# Mutating an antibody against an XRE family regulator

Our target is an XRE family transcriptional regulator from Conexibacter: MFVSNGRTPPSPLARTIRQLRRDRELSQEALANAAGVHPKHLSEIERGNKDPRASTVARLADALGVSIGELYGQPGGDEPGASG

Our starting binder is an antibody Fv: VH: EVQLVQSGAEVKKPGESLKISCKGSGYTFTSFHIGWVRQMPGKGLEWMGIISPKFGTTRYSPSFQGQVTISADKSITTAYLQWSSLKASDTAMYYCARQGNRSAMDLWGQGTLVTVSS VL: DIVMTQTPLSSPVTLGQPASISCRSSQSLQLLKGHNDLSWLQQRPGQPPRLLIYDASNRFSGVPDRFSGSGAGTDFTLKISRVEAEDVGVYYCMQNLKEPFTFGGGTKVEIK

Folding the sequences together gives this model.
């Protein structure tokens, strides 16, 4: 009777990080190094296997050159001078 | 007023060291990156590299890796570009620029002319 | 590295007439759906560059509405609907997608 979805879809955060990384043609290792996080930790975040700490999210946003809000799926279009 | 103010023009000889500065004011310095751009006399723009003052991380264009050092002191809202040993080919205008969302350069310093000659 | 190609190199324009500058990138500049990491800069004689357009088509604060940007992917255009004397200078496109960030070679706009 119960329909099981065997797995949870990746969070909006995980999908956005992966999409931005792929759009910039960065390997997981390259992004992890630029953000100062461990490559295995980034891999687990992108798979949706871990919820990252706020400090890790901030480092990833910084390395990707986007606001934290953009990582959480808020529509883009922030003016370059806007503080987040 | 929101601005980046660079240190004054420099006249140097080959082999000398140099550190030029870029002071940000009127905004939260650690919320933005600072990039450095070279413009050789009569030429276009070249991105040299970038620093995140918040995390102290730097990245360089491959053309400038090992040629210059980019740094920042967030306590005085200042970024720096430095050479350990200048060459005549370093003669150029150097700009700092604030790189915000999507790395767009929305605020520019006035430039620092560096002249390296015997 | 992403190569940015601008045409024309020089654009002499009669005062009050339109100007159009083309920029092509060697790779798509698309970042997320609907966004392109392409900026247009203006450098007046003797001055630092300034931002005109970001995200391919968004006019930066304080930029006159006679400036407009368009395009997506690899092909982008900056238009000046009615050139004024103060618009003399060199215009650069810049890609903000992939380090090293790279600029087009510049287009000199001048009054003929």
């Amino acid at each position: 009777m119960f329909v099981s979805n065997g797995r949870t879809p990746p969070s909006p955060l995980a999908r956005t990080i992966r999409q931005l990384r792929r759009d910039r043609e960065l390997s997981q290792e390259a992004l992890a190094n630029a953000a100062g996080v461990h490559p295995k930790h980034l891999s687990e975040i992108e798979r949706g296997n871990k919820d990252p700490r706020a400090s890790t999210v901030a480092r990833l946003a910084d390395a990707l050159g986007v606001s934290i809000g953009e990582l959480y799926g808020q529509p883009g279009g922030d003016e370059p001078g806007a503080s987040g | 007023e929101v601005q980046l103010v660079q240190s004054g023009a420099e006249v140097k000889k080959p082999g000398e060291s140099l550190k030029i500065s870029c002071k940000g004011s009127g905004y939260t310095f650690t919320s933005f990156h600072i990039g450095w751009v070279r413009q050789m006399p009569g030429k276009g723009l070249e991105w040299m590299g970038i620093i995140s003052p918040k995390f102290g991380t730097t990245r360089y264009s491959p053309s400038f890796q090992g040629q210059v050092t980019i740094s920042a002191d967030k306590s005085i809202t200042t970024a720096y570009l430095q050479w350990s040993s200048l060459k005549a080919s370093d003669t150029a205008m150097y700009y700092c620029a604030r790189q915000g969302n999507r790395s767009a350069m929305d605020l520019w310093g006035q430039g620092t002319l560096v002249t390296v000659s015997s | 590295d992403i190569v940015m190609t601008q045409t024309p190199l020089s654009s002499p324009v009669t005062l009050g007439q339109p100007a159009s500058i083309s920029c092509r990138s060697s790779q798509s500049l698309q970042l997320l759906k609907g966004h392109n990491d392409l900026s247009w800069l203006q450098q007046r004689p003797g001055q630092p560059p300034r931002l005109l357009i970001y995200d391919a088509s968004n006019r930066f604060s304080g930029v006159p509405d006679r400036f407009s940007g368009s395009g997506a992917g690899t092909d982008f255009t900056l238009k000046i609907s009615r050139v004024e004397a103060e618009d003399v200078g060199v215009y650069y496109c810049m890609q903000n997608l992939k380090e090293p960030f790279t600029f087009g070679g510049g287009t000199k706009v001048e009054i003929k």

Antibody residues are marked HC for heavy chain or LC for light chain and numbered sequentially along each; unmarked residues belong to the target. Every structure and binding effect here is computed rather than measured.

Let's walk around the site. HC His33, Ser52 and Phe55 gather around Asp62 on one target helix, while CDR-H3 reaches Gly65, Ser67 and Glu70. The light chain meets another helix at Asp23 and Arg24, and both chains touch a loop at Pro80. Each trial mutates the best design so far, which we call the parent.

## Trial 1: HC R102Y

With HC R102Y, predicted affinity decreases sharply. In the parent, this CDR-H3 arginine forms a salt bridge with Glu70 and a backbone hydrogen bond with Gly65. Losing its charge may be the problem, but the variant has no reliable pose to inspect.

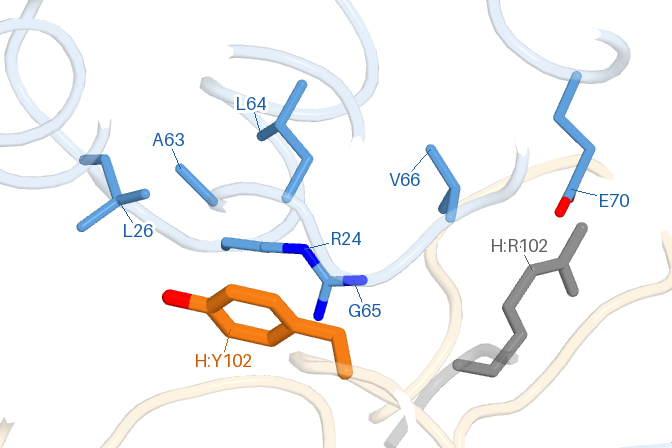
HC R102Y is overlaid on the parent's pose near Gly65 and Glu70, with the old side chain gray, the new one orange and target residues blue. Throughout, dashed lines are the polar contacts of just the one model drawn; only those that persist from model to model count as bonds in the text.

## Trial 2: HC G100T

HC G100T is expected to hurt badly. This CDR-H3 glycine only grazes Gly65, and the threonine's placement is uncertain. Perhaps the loop, as it sits here, cannot accommodate a branched side chain.

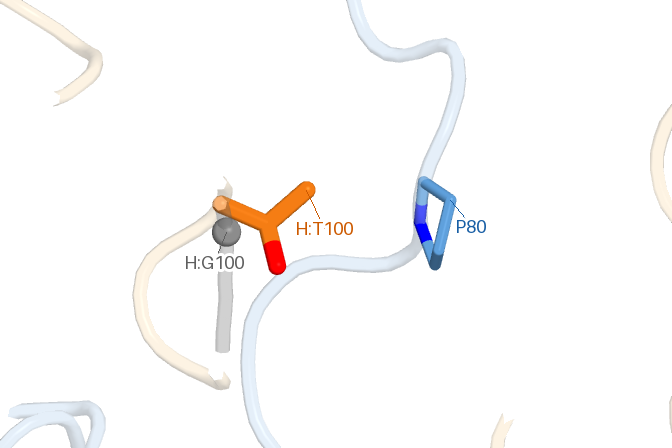
HC G100T is shown beside Pro80.

## Trial 3: HC H33R and LC L97W

Pair HC H33R with LC L97W, and predicted affinity falls steeply. HC His33 hydrogen-bonds to Asp62, while LC Leu97 rests against Arg24 and bonds to it through its backbone. Arginine might seem a natural partner for aspartate, but both replacements are larger and could crowd these contacts. No dependable pose emerges.

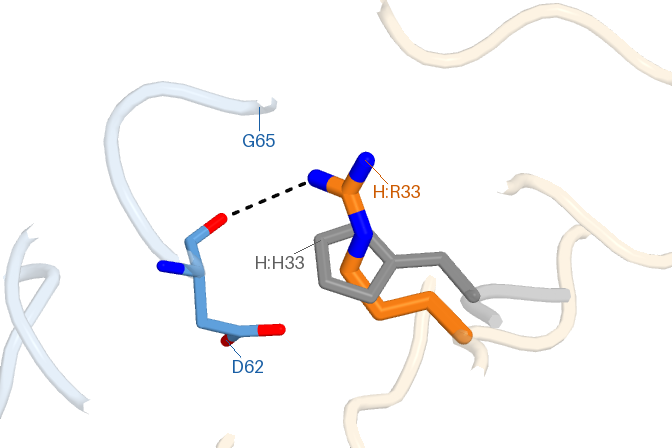
HC H33R appears with Asp62 and Gly65.

## Trial 4: HC N101T, HC R102S and LC L97W

Together, HC N101T, HC R102S and LC L97W are expected to hurt greatly. HC Asn101 hydrogen-bonds to Glu70 and the Ser67 backbone, so both partners of Glu70 become shorter, while the side chain beside Arg24 grows. With the geometry unsettled, we cannot apportion the loss.

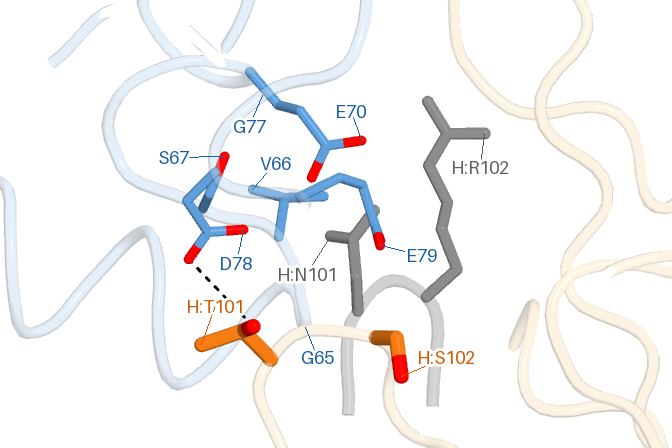
HC N101T and R102S are drawn near Ser67 and Glu70.

## Trial 5: HC N101W and HC R102Y

HC N101W with HC R102Y brings a large decrease in predicted affinity. Aromatic rings replace the same two polar partners of Glu70, plausibly trading hydrogen bonds for awkward bulk, though their own contacts are uncertain.

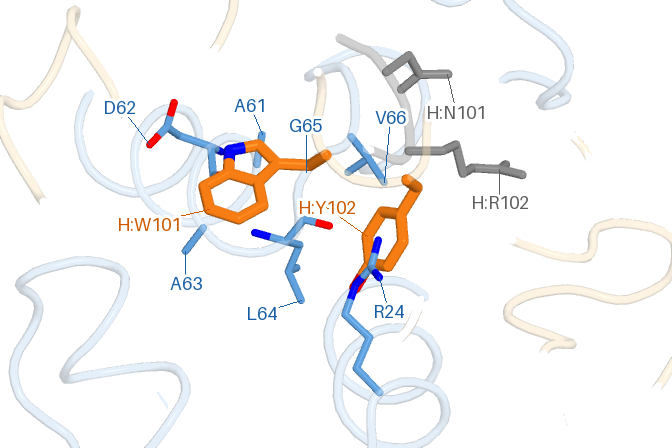
HC N101W and R102Y are overlaid on the parent's pose near Arg24 and Ala61 through Val66.

## Trial 6: HC F32L and LC Y54K

Next come HC F32L and LC Y54K, which are expected to hurt severely. HC Phe32 lies against Gly81 and Ala82, and the framework residue LC Tyr54 against Glu79 and Pro80. The variant cannot be placed reliably. I infer that this loop prefers aromatic surfaces, even though its acids might attract lysine.

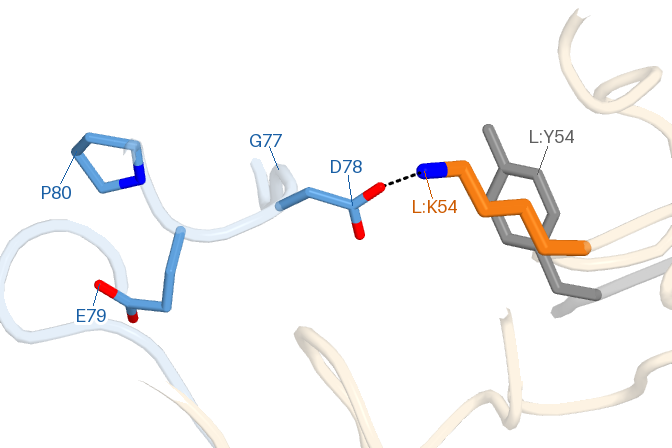
LC Y54K is shown with Asp78, Glu79 and Pro80.

## Trial 7: HC R59S

Predicted affinity decreases greatly with HC R59S. This CDR-H2 arginine only brushes Ala34 and Ala63, and the serine variant has no trustworthy pose. The contacts do not explain the loss.

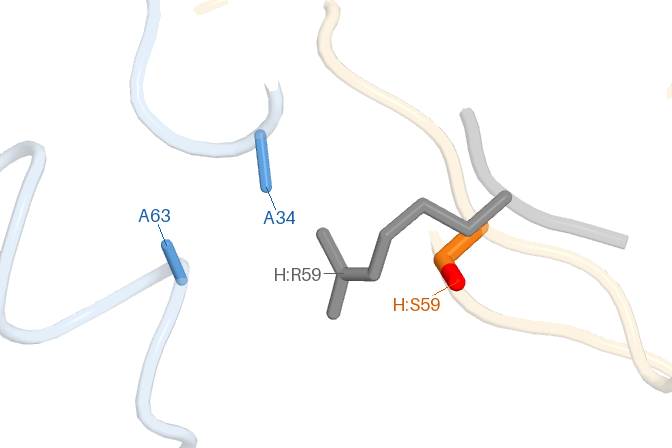
HC R59S appears beside Ala34 and Ala63.

## Trial 8: LC L32V

LC L32V is expected to hurt. In CDR-L1, the leucine leans on Gln19 and Leu20 while its backbone bonds to Asp23. Valine may be too short for that packing, although its position is unresolved.

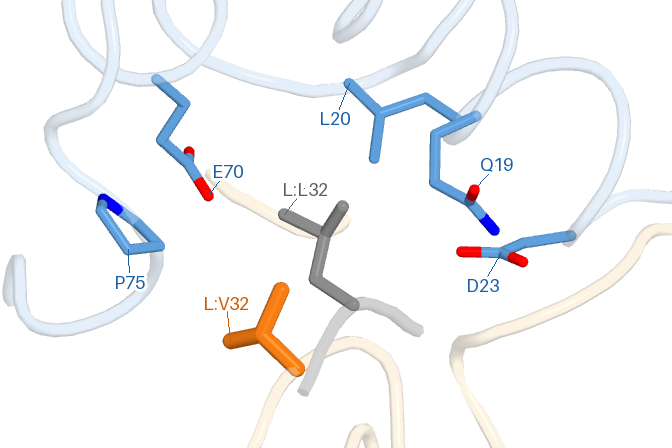
LC L32V is drawn with Gln19, Leu20 and Asp23.

## Trial 9: HC F55E and HC G100W

Combining HC F55E and HC G100W sharply lowers predicted affinity. HC Phe55 covers Ala58, Arg59 and Asp62 of the target. Glutamate could repel Asp62, and tryptophan could crowd Gly65, but without a clear pose both are conjectures.

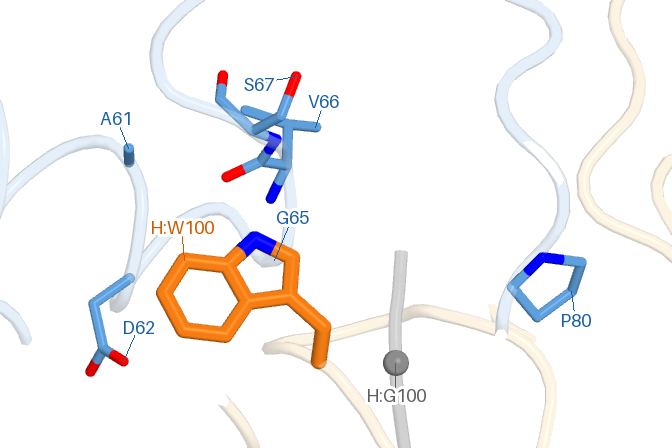
HC G100W is overlaid on the parent's pose near Asp62, Gly65 and Pro80.

## Trial 10: HC S52K, HC F55K and LC L32Y

HC S52K, HC F55K and LC L32Y are expected to hurt a great deal. They replace a hydroxyl bonded to Asp62, the ring beside it, and the leucine against Gln19 and Leu20. The new contacts are uncertain; perhaps complementary charge cannot substitute for close fit.

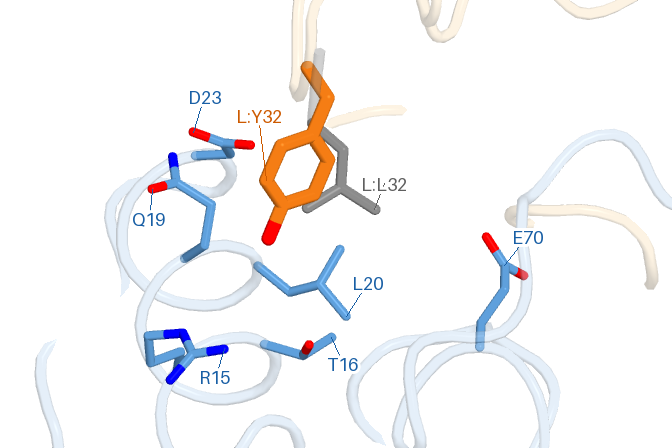
LC L32Y is overlaid on the parent's pose beside Gln19, Leu20 and Asp23.

## Trial 11: HC G100T, LC H35R and LC L97K

With HC G100T, LC H35R and LC L97K, predicted affinity increases, and this variant becomes the parent. The antibody shifts, and HC Thr100 meets Pro80. LC Arg35, replacing a histidine without stable contacts, sits near the like-charged Arg24. LC Lys97 only skims Asp23, Arg24 and Glu25.

Elsewhere, HC Tyr27 and Thr28 engage Ser83, and HC Thr57 bonds to the Ala34 backbone. HC Asn101 releases Ser67 and Glu70, and HC Phe32 leaves Gly81. Since HC G100T alone is unfavorable, the gain presumably depends on one or both light-chain mutations, perhaps through the shift.

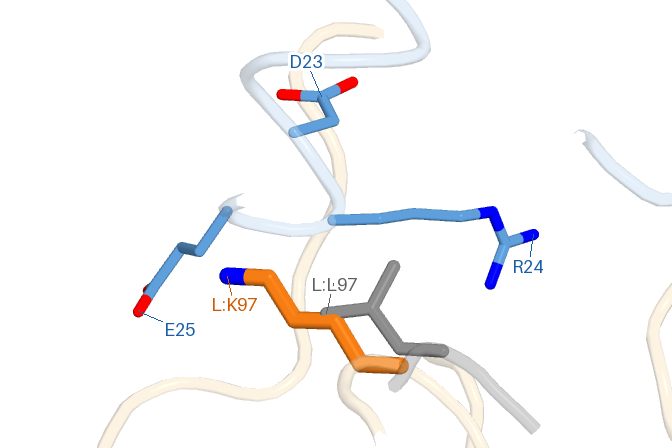
LC L97K is shown with Asp23, Arg24 and Glu25.

## Trial 12: HC F55W

HC F55W causes a steep decrease in predicted affinity. The phenylalanine lies across the target's Ala58, Arg59 and Asp62, whereas tryptophan yields no convincing pose. Both are aromatic, so size and shape probably matter here.

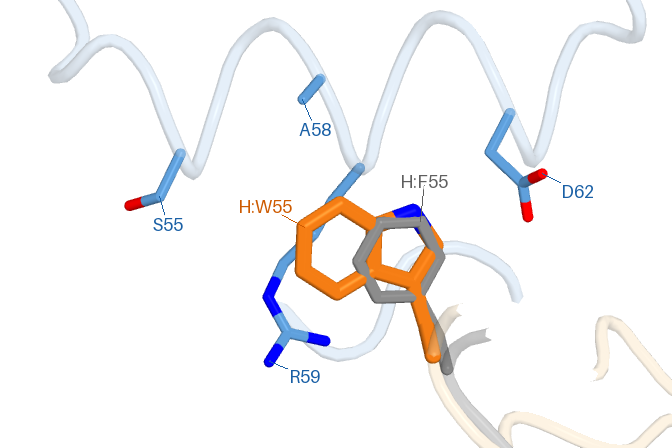
HC F55W appears against the target's Ala58, Arg59 and Asp62.

## Trial 13: HC R102W

HC R102W is expected to help, and we carry it forward. By now the arginine merely grazes Gly65, leaving little to lose. Tryptophan settles against Arg24, Leu26 and Leu64 and hydrogen-bonds to the Ala63 backbone, suggesting that a largely nonpolar patch welcomes the ring.

HC Asn101 also bonds to that backbone, LC Leu31 regains Arg24, and HC Phe32 trades Ala82 for Gly81. HC Tyr27 and Thr28 let go of Ser83.

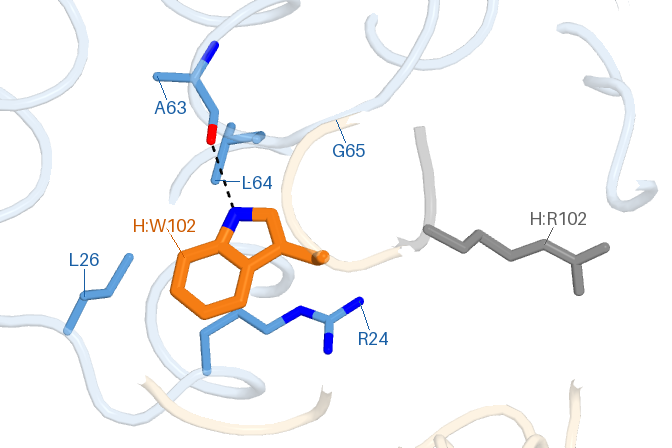
HC R102W is shown near Arg24, Leu26, Ala63 and Leu64, with the old binder overlaid on the new pose.

## Trial 14: HC N101W and HC W102Y

Introduce HC N101W and HC W102Y, and predicted affinity decreases sharply. Both positions lose their hydrogen bonds to the Ala63 backbone. HC Trp101 simply rests on Ala63, while HC Tyr102 keeps Arg24 but reaches neither leucine. The adjacent rings may compete for room.

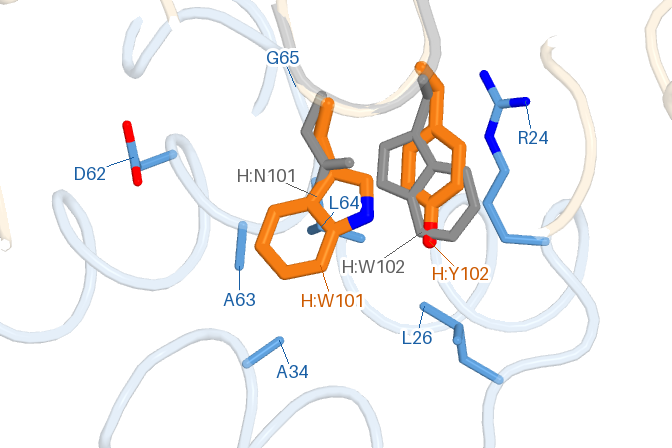
HC N101W and W102Y are drawn with Arg24, Leu26, Ala63 and Leu64.

## Trial 15: HC S31R, HC R98N and LC K97R

The combination of HC S31R, HC R98N and LC K97R is expected to hurt. HC position 31 has no lasting contact either way, and HC position 98 loses a faint touch on Gly81. LC position 97 exchanges its backbone bond to Arg24 for a salt bridge with Glu25.

The pose shifts, adding contacts at Glu25 and Ala34 but breaking the hydrogen bonds from HC Thr57 and Trp102. Those losses may outweigh the gains.

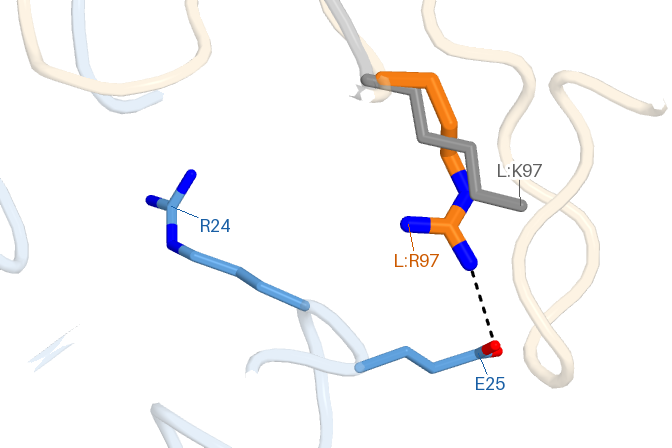
LC K97R appears near Arg24 and Glu25, with the old binder overlaid on the new pose.

## Trial 16: HC N101G and HC W102Y

HC N101G with HC W102Y increases predicted affinity, giving us a new parent. Both hydrogen bonds to Ala63 disappear again, and HC Gly101 only brushes Ala63 and Gly65. But HC Tyr102 now contacts Leu64 as well as Arg24, and LC Lys97 gains a salt bridge with Glu25.

Compare trial 14, which differs only at HC position 101. Glycine does much better than tryptophan, plausibly because it gives the tyrosine room to settle.

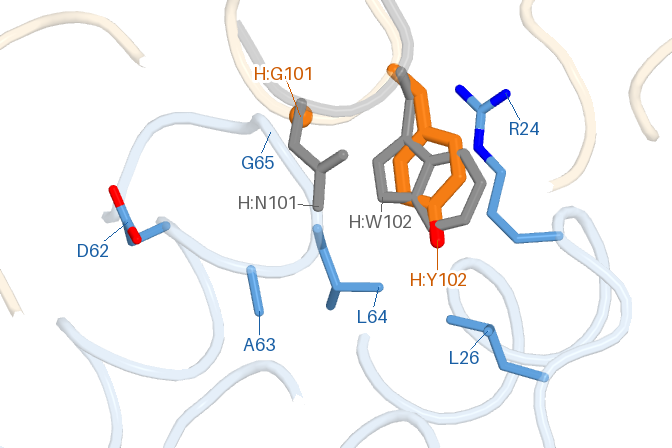
HC N101G and W102Y are shown with Arg24, Ala63, Leu64 and Gly65.

## Trial 17: HC F32Y, HC K54E and LC D37Q

HC F32Y, HC K54E and LC D37Q are expected to hurt substantially. HC Tyr32 adds a hydrogen bond to the Gly81 backbone but loses Ser83 and Gly84. HC position 54 has no stable contact before or after. LC Gln37 gives up aspartate's salt bridge with Arg24, a plausible cause that this trial cannot isolate. New packing at Leu20 and Gly65 apparently does not compensate.

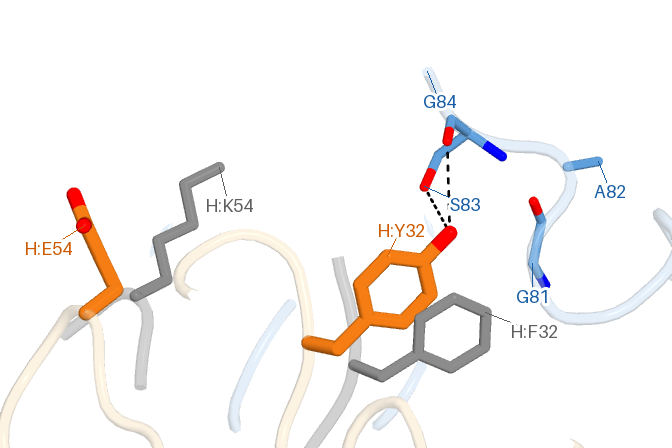
HC F32Y and K54E are drawn with Gly81 through Gly84.

## What this target wants

The best design comes from trial 16: VH: EVQLVQSGAEVKKPGESLKISCKGSGYTFTSFHIGWVRQMPGKGLEWMGIISPKFGTTRYSPSFQGQVTISADKSITTAYLQWSSLKASDTAMYYCARQTGYSAMDLWGQGTLVTVSS VL: DIVMTQTPLSSPVTLGQPASISCRSSQSLQLLKGRNDLSWLQQRPGQPPRLLIYDASNRFSGVPDRFSGSGAGTDFTLKISRVEAEDVGVYYCMQNKKEPFTFGGGTKVEIK

It carries HC G100T, N101G and R102Y with LC H35R and L97K. Its interface is confidently modelled, and its predicted affinity is far above that of the start.

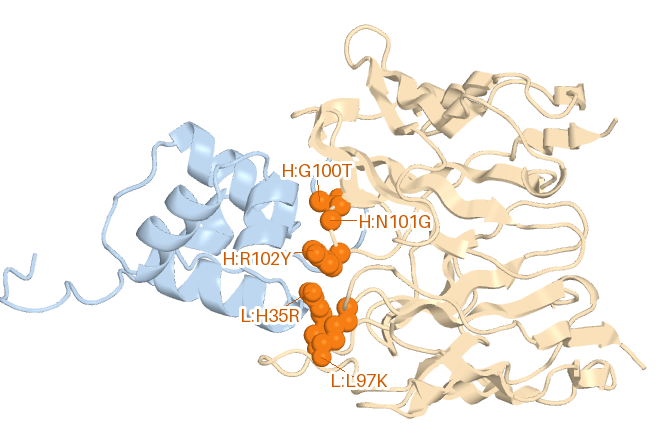
The final complex shows the target in pale blue and the binder in pale orange, with side chains that differ from the start as orange spheres.

Around Asp62, the predictions favor compact hydrogen-bonding partners, HC His33 and Ser52, beside phenylalanine at HC position 55. Around Arg24 and Glu25, they favor complementary charges: LC Asp37 for the arginine, and LC Lys97 and Lys98 for the glutamate. They also favor keeping LC Leu32 against Gln19, HC Arg59 against Ala34, and the rings of HC Phe32 and LC Tyr54 along the Pro80 loop. Several of these preferences rest only on combined mutations.

In CDR-H3, the predictions favor an aromatic at HC position 102 reaching Arg24 and Leu64, with a small neighbor at HC position 101. Context matters, because HC G100T and R102Y are each expected to hurt the starting design, yet both appear in the best one.

The predictions argue against tryptophan at HC positions 55 and 101, long charged replacements around Asp62, and assuming that a residue with little contact is free to change.